User: The target is a bacteriophage head-tail adaptor from Bacteroides.

Target sequence: MRAALLREFIIIYRYENIQSETGQITKEKKEIALLRAYRLKSTGQNKEVAKELFDSQSIVFQIRYFPDIQDSDIISYKDTEYKITFIDENIWDRTLKITVQKINK

Starting nanobody, numbered sequentially along the chain: QVQLVESGGGLVQAGGSLKVSCAASGRAVSEYMMAWFRQAPGKEREFVSGIGFLGTTYYADSVKGRFTISRDNTKNTVSLQMDSLKPEDTAVYYCAAASYYRGPYSSEDSYDYWGQGTQVTVSS

The predicted pose of the binder on its target:
């Protein structure tokens, strides 16, 4: 994958349980990495599935291989948070395609 | 790979101020979590300050309120402004970087890349 295609930036966040001095357990969001990414365009083919795939809440990013990514990690893109729904590794070019869905609040 | 080069060290009187800088080559400093460590003669290297990918800052208790870490993405540098210097701040100051978070900012084991250091000497 050519570096010139990596025009976007994403933040990987990971929640860790933190115990306070009083023993309370809270979740703390840790910044795991800032990565360059290529945002892939949708190519949906099935009308019923395409309607779901055209949901403005879903994106596919292509990144260089990053071994520490976890399915439970949160992706931040343009100040919006997304959960990871699928990680697809391409061993031939050492990249990951990560499918993410917007976290509605 | 990133190369880190520290500069700005020198001799300063107690109560004075000094700024040390860490220039990175190869990649943007915003792609790294970065830190300053220091080592006085005969002592173990210790954490001074850190800065995360989005600019969140961390400080050792001994330097809070006196030292300020900052990042300049245009010059591709991370700097440490040291005010109200004490003789106890005398040390070689090292810049460190990691491409992803794998441990606490205060741990040397969290970082892959290190500069050669710059000497800061605070006289009485």
């Amino acid at each position: 994958m050519r570096a010139a295609l990596l025009r976007e930036f994403i933040i990987i966040y990971r929640y860790e349980n933190i115990q306070s001095e009083t023993g309370q357990i809270t979740k703390e969001k840790k910044e795991i990495a800032l990565l360059r990414a290529y945002r892939l365009k949708s190519t949906g083919q099935n009308k019923e599935v395409a309607k779901e795939l055209f949901d403005s809440q879903s994106i596919v990013f292509q990144i260089r291989y990053f071994p520490d990514i976890q399915d439970s990690d949160i992706i931040s893109y343009k100040d919006t948070e997304y959960k990871i729904t699928f990680i697809d590794e391409n061993i031939w070019d050492r990249t990951l395609k990560i499918t993410v869905q917007k976290i509605n609040k | 790979q990133v190369q880190l080069v520290e500069s700005g060290g020198g001799l300063v009187q107690a109560g004075g101020s000094l700024k040390v800088s860490c220039a990175a080559s190869g990649r943007a400093v915003s792609e790294y979590m970065m830190a300053w460590f220091r080592q006085a003669p005969g002592k173990e290297r210790e954490f001074v300050s850190g800065i995360g990918f989005l600019g969140t800052t961390y400080y050792a208790d001994s330097v809070k309120g006196r030292f300020t870490i900052s990042r300049d993405n245009t010059k591709n540098t991370v700097s440490l402004q040291m005010d109200s210097l004490k003789p106890e701040d005398t040390a070689v100051y090292y810049c460190a970087a990691a491409s992803y978070y794998r441990g606490p900012y205060s741990s040397e084991d969290s970082y892959d890349y290190w500069g050669q250091g710059t000497q800061v000497t605070v006289s009485s």

Advisor: All structures and binding effects here are computed predictions, not measurements.

User: The first round is Tyr58Arg, at a binder CDR2 residue with no stable target contact. Would it hurt the binder's grip?

Advisor: Yes, predicted binding weakens sharply. The variant has no reliable pose, so contacts cannot explain why. The starting design remains our reference.

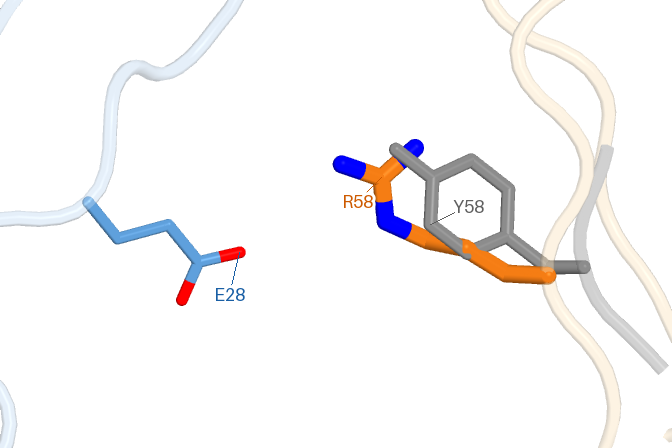
Tyr58Arg near target Glu28, with the old side chain gray, the new one orange and the target blue. These views use one predicted model apiece and draw its polar contacts as dashes; the discussion ignores those that don't recur across predictions.

User: Suppose the reference acquires Glu31Arg + Met33Leu + Tyr58Arg + Ser99Ala. Binder Glu31 grazes target Leu34 and Arg36, Ser99 grazes target Ala33, and the others make no lasting contact. Which way would binding move?

Advisor: Upward, the prediction says, so this becomes the reference. Arg31 rests against target Phe9, though near the like-charged Arg36. Leu33 brushes target Glu31, Arg58 hydrogen-bonds to the target's Lys29 backbone, and Ala99 sits free. Binder Tyr105 also gains a bond to the target's Glu31 backbone. No single mutation can take credit, but the effect of Tyr58Arg seems to depend on context.

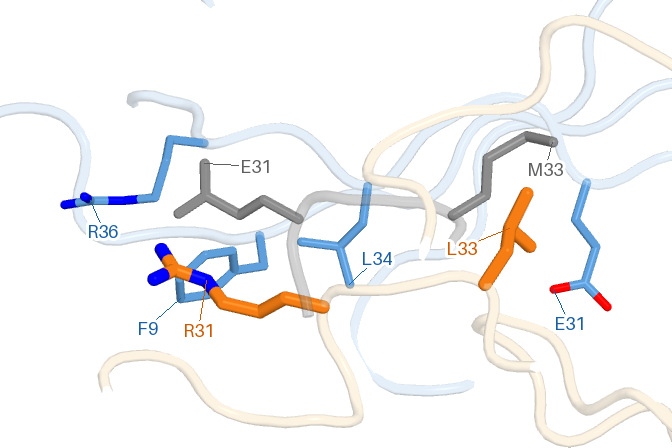
Glu31Arg + Met33Leu with target Phe9, Glu31, Leu34 and Arg36.

User: Next is Leu33His + Gly52Asp + Phe53Ile + Tyr100Met. Leu33 and Gly52 skim target Glu31, Phe53 covers target Ile11, Glu31, Ala33 and Leu34, and Tyr100 meets target Ala33. Does this bind better or worse?

Advisor: Far worse in the prediction, with no dependable pose. Losing the ring at 53 or placing an acid beside target Glu31 could be responsible.

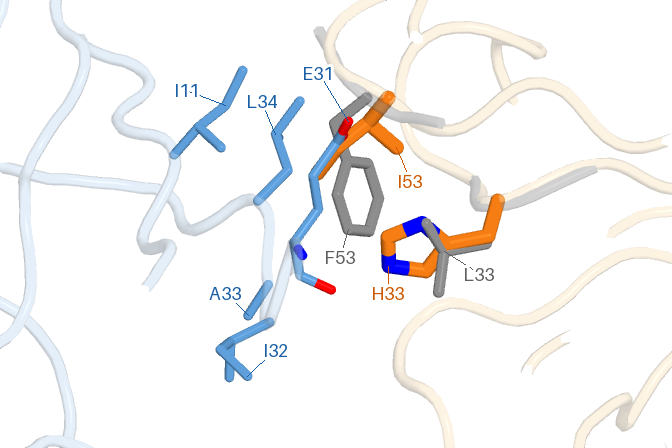
Phe53Ile + Leu33His overlaid on the reference pose, with target Ile11 and Glu31 through Leu34.

User: Binder Leu54 lies against target Ile11, Tyr13 and Glu31, its backbone bonding to that glutamate. Is Leu54Ala expected to increase affinity?

Advisor: No, little change is expected, and the reference keeps leucine. Ala54 retains the backbone bond but loses the packing, and Arg58 loses its bond to target Lys29. The backbone may matter more than the side chain here.

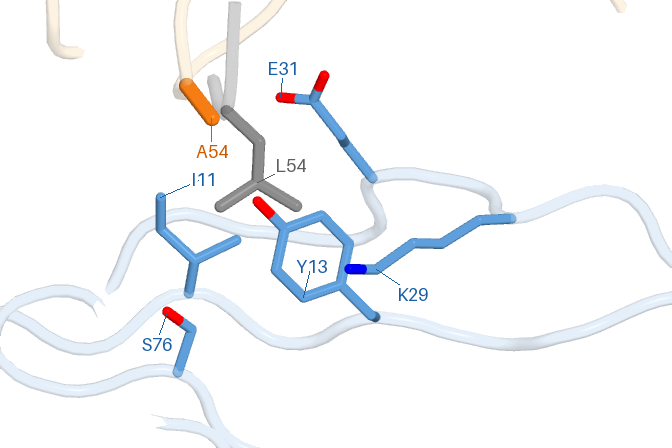
Leu54Ala with target Ile11, Tyr13, Lys29 and Glu31.

User: Binder Arg31 touches target Phe9, close to Arg36. Would Arg31Phe loosen the grip?

Advisor: Yes, modelled binding weakens. Phe31 contacts target Phe9 and Leu34 and removes a likely charge repulsion, so the contacts do not explain the drop.

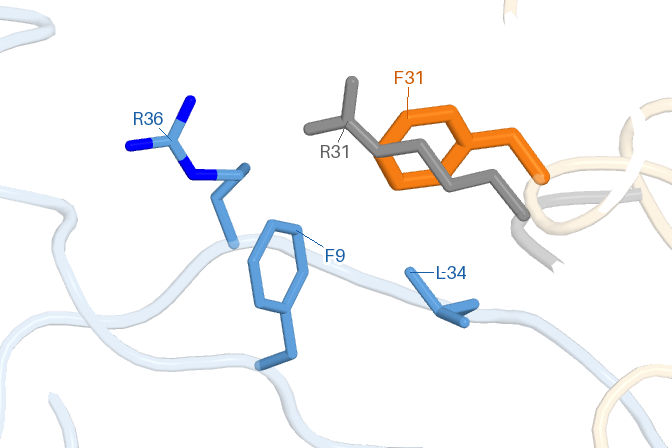
Arg31Phe with target Phe9, Leu34 and Arg36.

User: Neither binder Gly55 nor Ala99 consistently touches the target. Where would Gly55Leu + Ala99Arg move binding?

Advisor: Upward, as computed, and both mutations join the reference. Leu55 only brushes target Glu31, and Arg99 only brushes target Leu34. Such light contacts leave the source of the gain unclear.

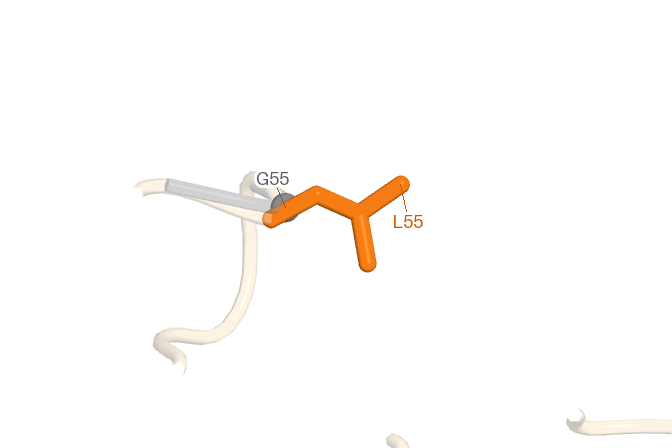
Gly55Leu, with no target residue near enough to draw.

User: Binder Arg31 still rests on target Phe9. Would an Arg31Tyr variant bind better or worse?

Advisor: Better by prediction, making it the reference. Tyr31 spans target Phe9, Leu34 and Arg36. Elsewhere, Arg58 gains a salt bridge to target Glu31, while Leu54 reaches target Lys29 and Tyr105 bonds to its backbone. An uncharged ring plausibly suits this greasy patch beside an arginine. Since phenylalanine fares poorly in the earlier background, the hydroxyl may matter too, although it shows no hydrogen bond to the target.

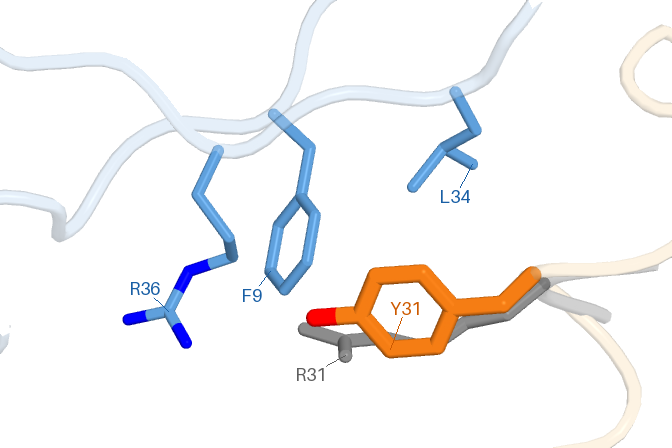
Arg31Tyr with target Phe9, Leu34 and Arg36.

User: Is Ser30Met + Gly52Lys + Thr56Lys + Tyr105His expected to raise affinity? Ser30 grazes target Leu34, and Gly52 grazes target Glu31, to which Thr56 hydrogen-bonds. Tyr105 touches target Glu28 and bonds to the Lys29 and Glu31 backbones.

Advisor: No, a large decrease is expected. Met30 reaches target Phe9 and Lys52 meets target Glu31, but Lys56 loses the hydrogen bond and His105 disengages. Added positive charge apparently cannot replace well-placed bonds along this strand.

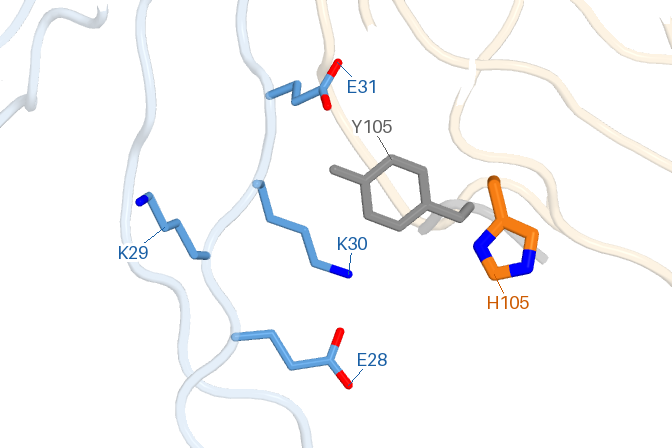
Tyr105His with target Glu28 through Glu31.

User: Would Tyr31Phe + Gly52Asp + Phe53His + Leu54Ile hurt binding? Tyr31 covers the target's Phe9 patch, Gly52 skims target Glu31, and Phe53 and Leu54 pack around target Ile11 while their backbones bond to Glu31.

Advisor: Yes, predicted binding falls steeply, leaving no trustworthy pose. Asp52 may repel target Glu31, and histidine may be too polar for the surface beneath position 53.

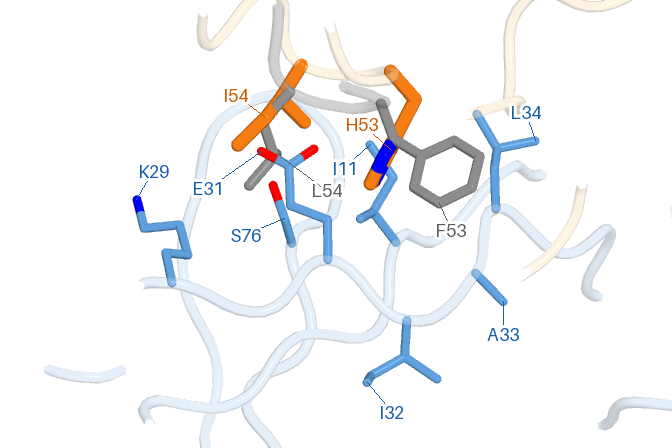
Phe53His + Leu54Ile overlaid on the reference pose, with target Ile11, Lys29 and Glu31 through Leu34.

User: Consider Tyr31Phe + Leu54Ile + Arg58His + Tyr100Arg. Tyr31 and Leu54 sit as just described, Arg58 holds target Lys29 and Glu31, and Tyr100 lies against target Ala33 and Phe66. Which way does binding go?

Advisor: Far downward in the model. Phe31 keeps the packing and Arg100 forms a salt bridge with target Asp68. However, Ile54 retains only its packing against target Glu31, His58 loses contact, and Tyr105 loses its backbone bonds. The new charge pair probably cannot offset a looser hold on the strand.

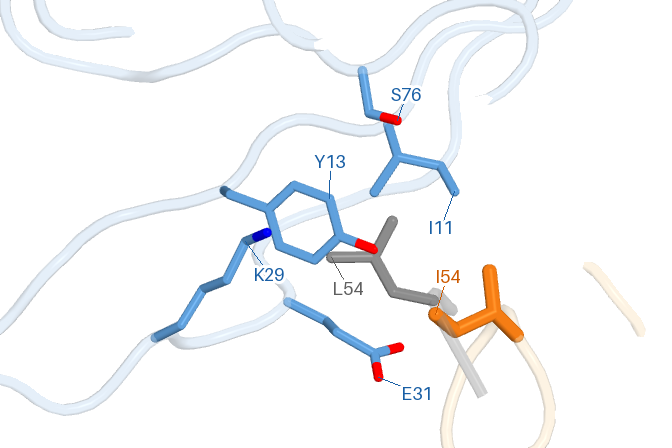
Leu54Ile with target Ile11, Tyr13, Lys29 and Glu31.

User: In the reference, Arg99 hydrogen-bonds to the target's Leu34 backbone. Is Arg99Trp better or worse?

Advisor: Much worse for computed binding. Trp99 leans on target Phe66 but gives up that bond, and Arg58 lets go of target Lys29 and Glu31. The bulky ring may shift the binder enough to disturb CDR2.

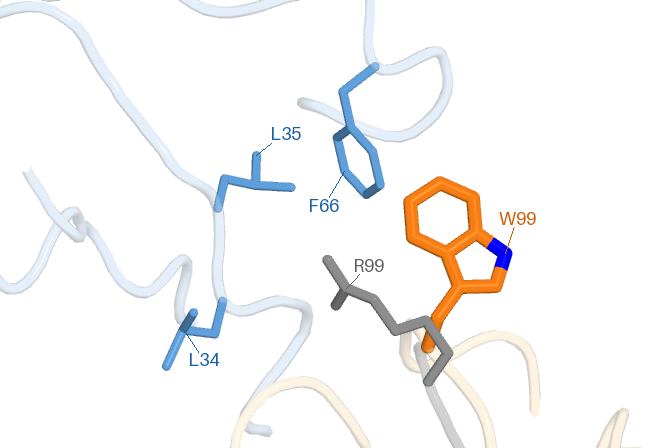
Arg99Trp with target Leu34, Leu35 and Phe66.

User: Should Tyr31Asn + Arg99Ala increase affinity? It replaces the ring on target Phe9, Leu34 and Arg36 and the arginine bonded to Leu34's backbone.

Advisor: No, a large decrease is expected. Asn31 hardly reaches target Leu34, Ala99 makes no stable contact, and Arg58's salt bridge disappears. Both replacements seem too short for these jobs.

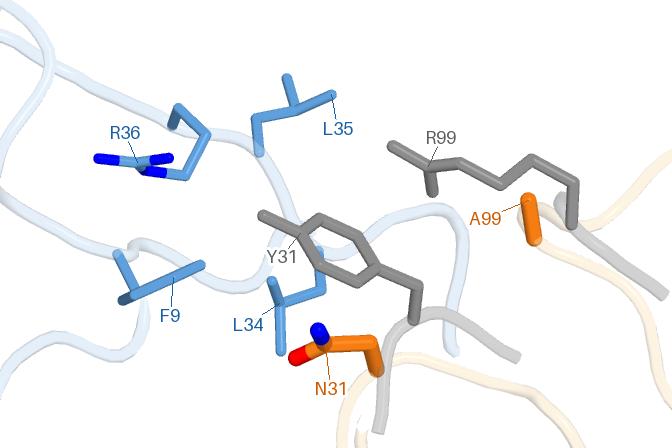
Tyr31Asn + Arg99Ala with target Phe9 and Leu34 through Arg36.

User: Would Arg99Asn alone, at that same link to target Leu34, hurt the grip?

Advisor: Yes, severely, according to the prediction. Asn99 loses contact, and although Arg58 now touches target Glu28, its salt bridge is gone. Polarity alone appears insufficient, so arginine's reach or charge probably matters.

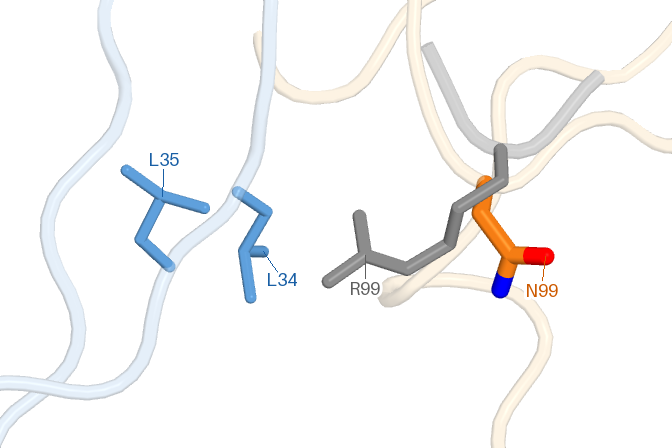
Arg99Asn with target Leu34 and Leu35.

User: Imagine Leu54Tyr + Arg58Tyr + Arg99Leu + Tyr100Lys. On the target, Leu54 covers Ile11 and Tyr13, Arg58 holds Lys29 and Glu31, Arg99 bonds to Leu34, and Tyr100 meets Ala33 and Phe66. Where would binding head?

Advisor: Steeply downward, as modelled, and no convincing pose emerges. Removing both hydrogen-bonding arginines is a plausible cause, though the mutations cannot be separated.

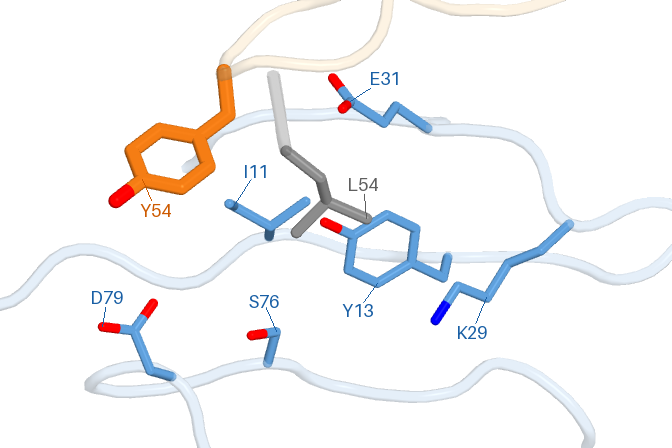
Leu54Tyr with target Ile11, Tyr13, Lys29 and Glu31.

User: Does Leu33Glu + Phe53Lys + Arg99Met + Tyr100Val bind better or worse? Leu33 grazes target Glu31, Phe53 covers target Ile11 and Glu31 through Leu34, and Arg99 and Tyr100 sit as before.

Advisor: Far worse by prediction, without a settled pose. Glu33 may repel target Glu31, while Lys53 would bring a charge onto largely nonpolar surface.

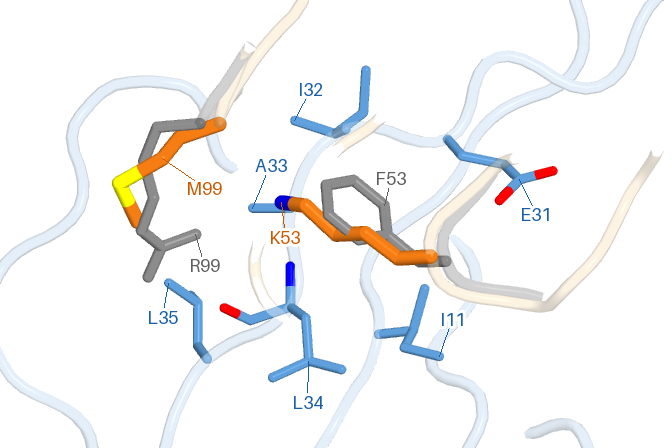
Phe53Lys + Arg99Met overlaid on the reference pose, with target Ile11 and Glu31 through Leu35.

User: Is Tyr100Asp + Tyr101Trp expected to improve affinity? Tyr100 contacts target Ala33 and Phe66, while Tyr101 lies on target Lys30 and Ile32, pairing backbones with the latter.

Advisor: No, a large loss is expected, and the binder cannot be placed reliably. Aspartate may suit the hydrophobic patch poorly, or tryptophan may upset the backbone pairing.

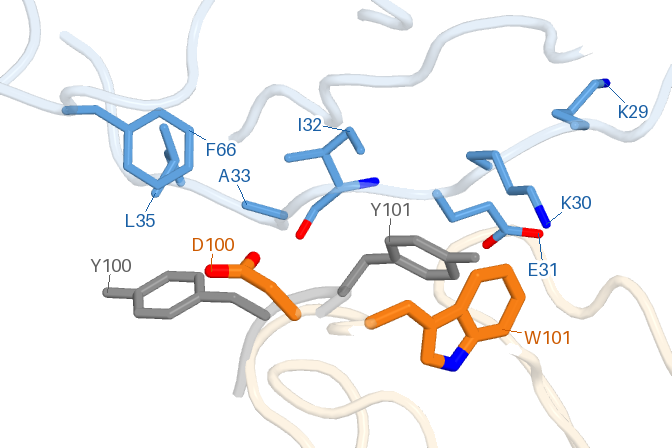
Tyr100Asp + Tyr101Trp overlaid on the reference pose, with target Lys30, Ile32, Ala33 and Phe66.

User: Would Tyr100Leu, replacing the ring against target Ala33 and Phe66, weaken binding?

Advisor: Yes, weaker binding is predicted. Leu100 keeps target Ala33 but misses Phe66, and both Arg58's salt bridge and Tyr105's bond to target Lys29 vanish. Spanning this patch may take an aromatic ring.

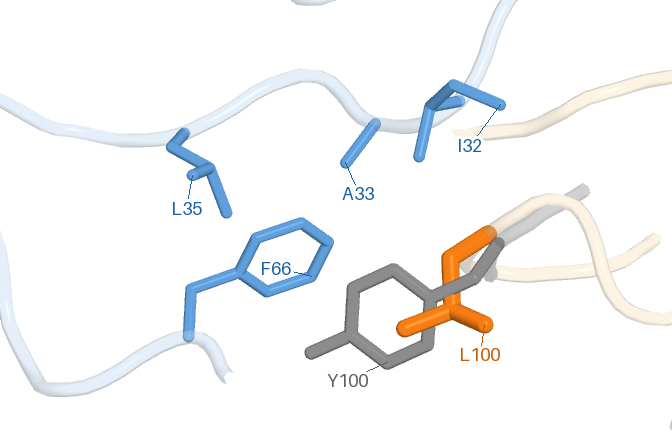
Tyr100Leu with target Ile32, Ala33, Leu35 and Phe66.

User: Suppose the reference takes Tyr31Phe + Phe53Met + Arg99Ile + Tyr100Phe. The old residues' target partners include Phe9, Ile11, Leu34 and Phe66, respectively. Which direction would binding move?

Advisor: Sharply downward in the prediction, with no credible pose. Hydrophobicity alone seems inadequate, and isoleucine's side chain cannot supply Arg99's hydrogen bond, but the blame may be shared.

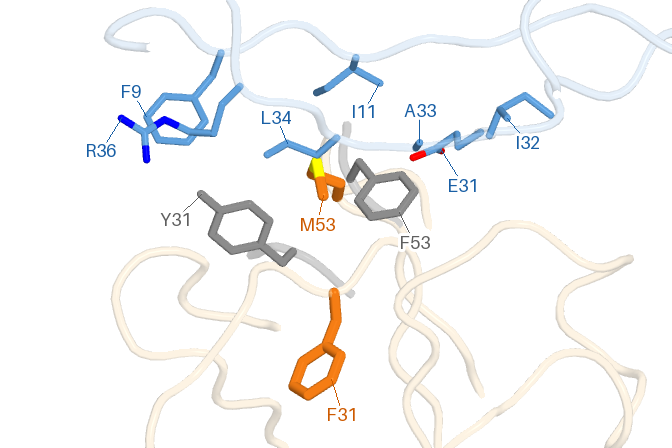
Phe53Met + Tyr31Phe overlaid on the reference pose, with target Phe9, Ile11, Glu31, Leu34 and Arg36.

User: Binder Tyr31 spans target Phe9, Leu34 and Arg36. Would Tyr31Thr bind better or worse?

Advisor: Worse, as computed. Thr31 only skims target Leu34, and binder Leu54 and Tyr105 lose target Lys29 while Arg58 loses its salt bridge. Threonine is probably too small to cover the patch.

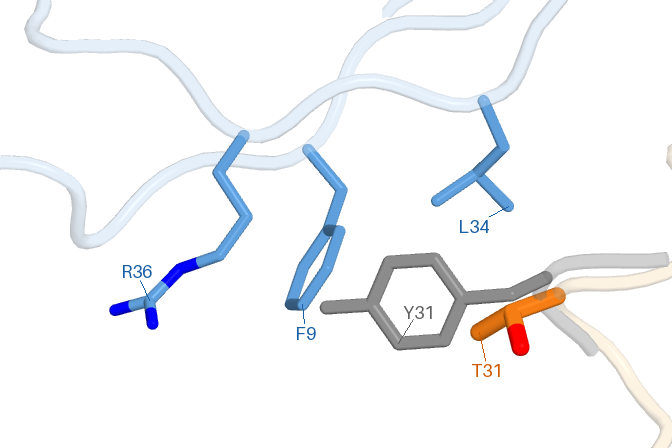
Tyr31Thr with target Phe9, Leu34 and Arg36.

User: Which design comes out best overall?

Advisor: The reference from round seven, which differs from the start by Glu31Tyr + Met33Leu + Gly55Leu + Tyr58Arg + Ser99Arg. Its predicted binding is far better, with moderate confidence in the interface.

Its sequence: QVQLVESGGGLVQAGGSLKVSCAASGRAVSYYLMAWFRQAPGKEREFVSGIGFLLTTRYADSVKGRFTISRDNTKNTVSLQMDSLKPEDTAVYYCAAARYYRGPYSSEDSYDYWGQGTQVTVSS

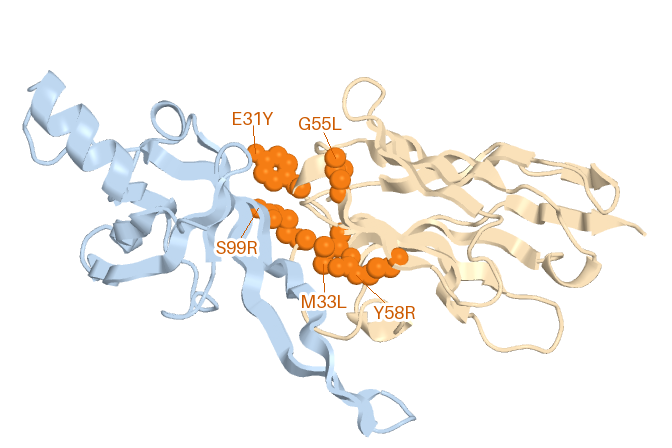
The whole final complex, with the target pale blue, the binder pale orange and side chains changed from the start as orange spheres.

User: What does this target want from a binder?

Advisor: The predictions favor hydrogen bonds along the target strand from Glu28 to Arg36, flanked by aromatic packing. Target Glu31 is the polar hub, engaging binder Thr56, Arg58 and the backbones of Phe53 and Leu54. The strand's own backbone bonds to binder Arg58, Arg99, Tyr101 and Tyr105.

Single mutations best support tyrosine at binder 31 over target Phe9, Leu34 and Arg36, arginine at 99 reaching target Leu34, and tyrosine at 100 against target Ala33 and Phe66. Keeping Phe53, Tyr101 and Tyr105 also looks favorable, though they change only in combinations. Arg58 appears to need a supporting context, while position 54 tolerates alanine in an earlier reference.

The predictions disfavor small residues at 31, tryptophan or asparagine at 99, and leucine at 100. More tentatively, they argue against acids at binder 33 or 52, beside target Glu31, and against polar or charged replacements for the rings at 53 and 100.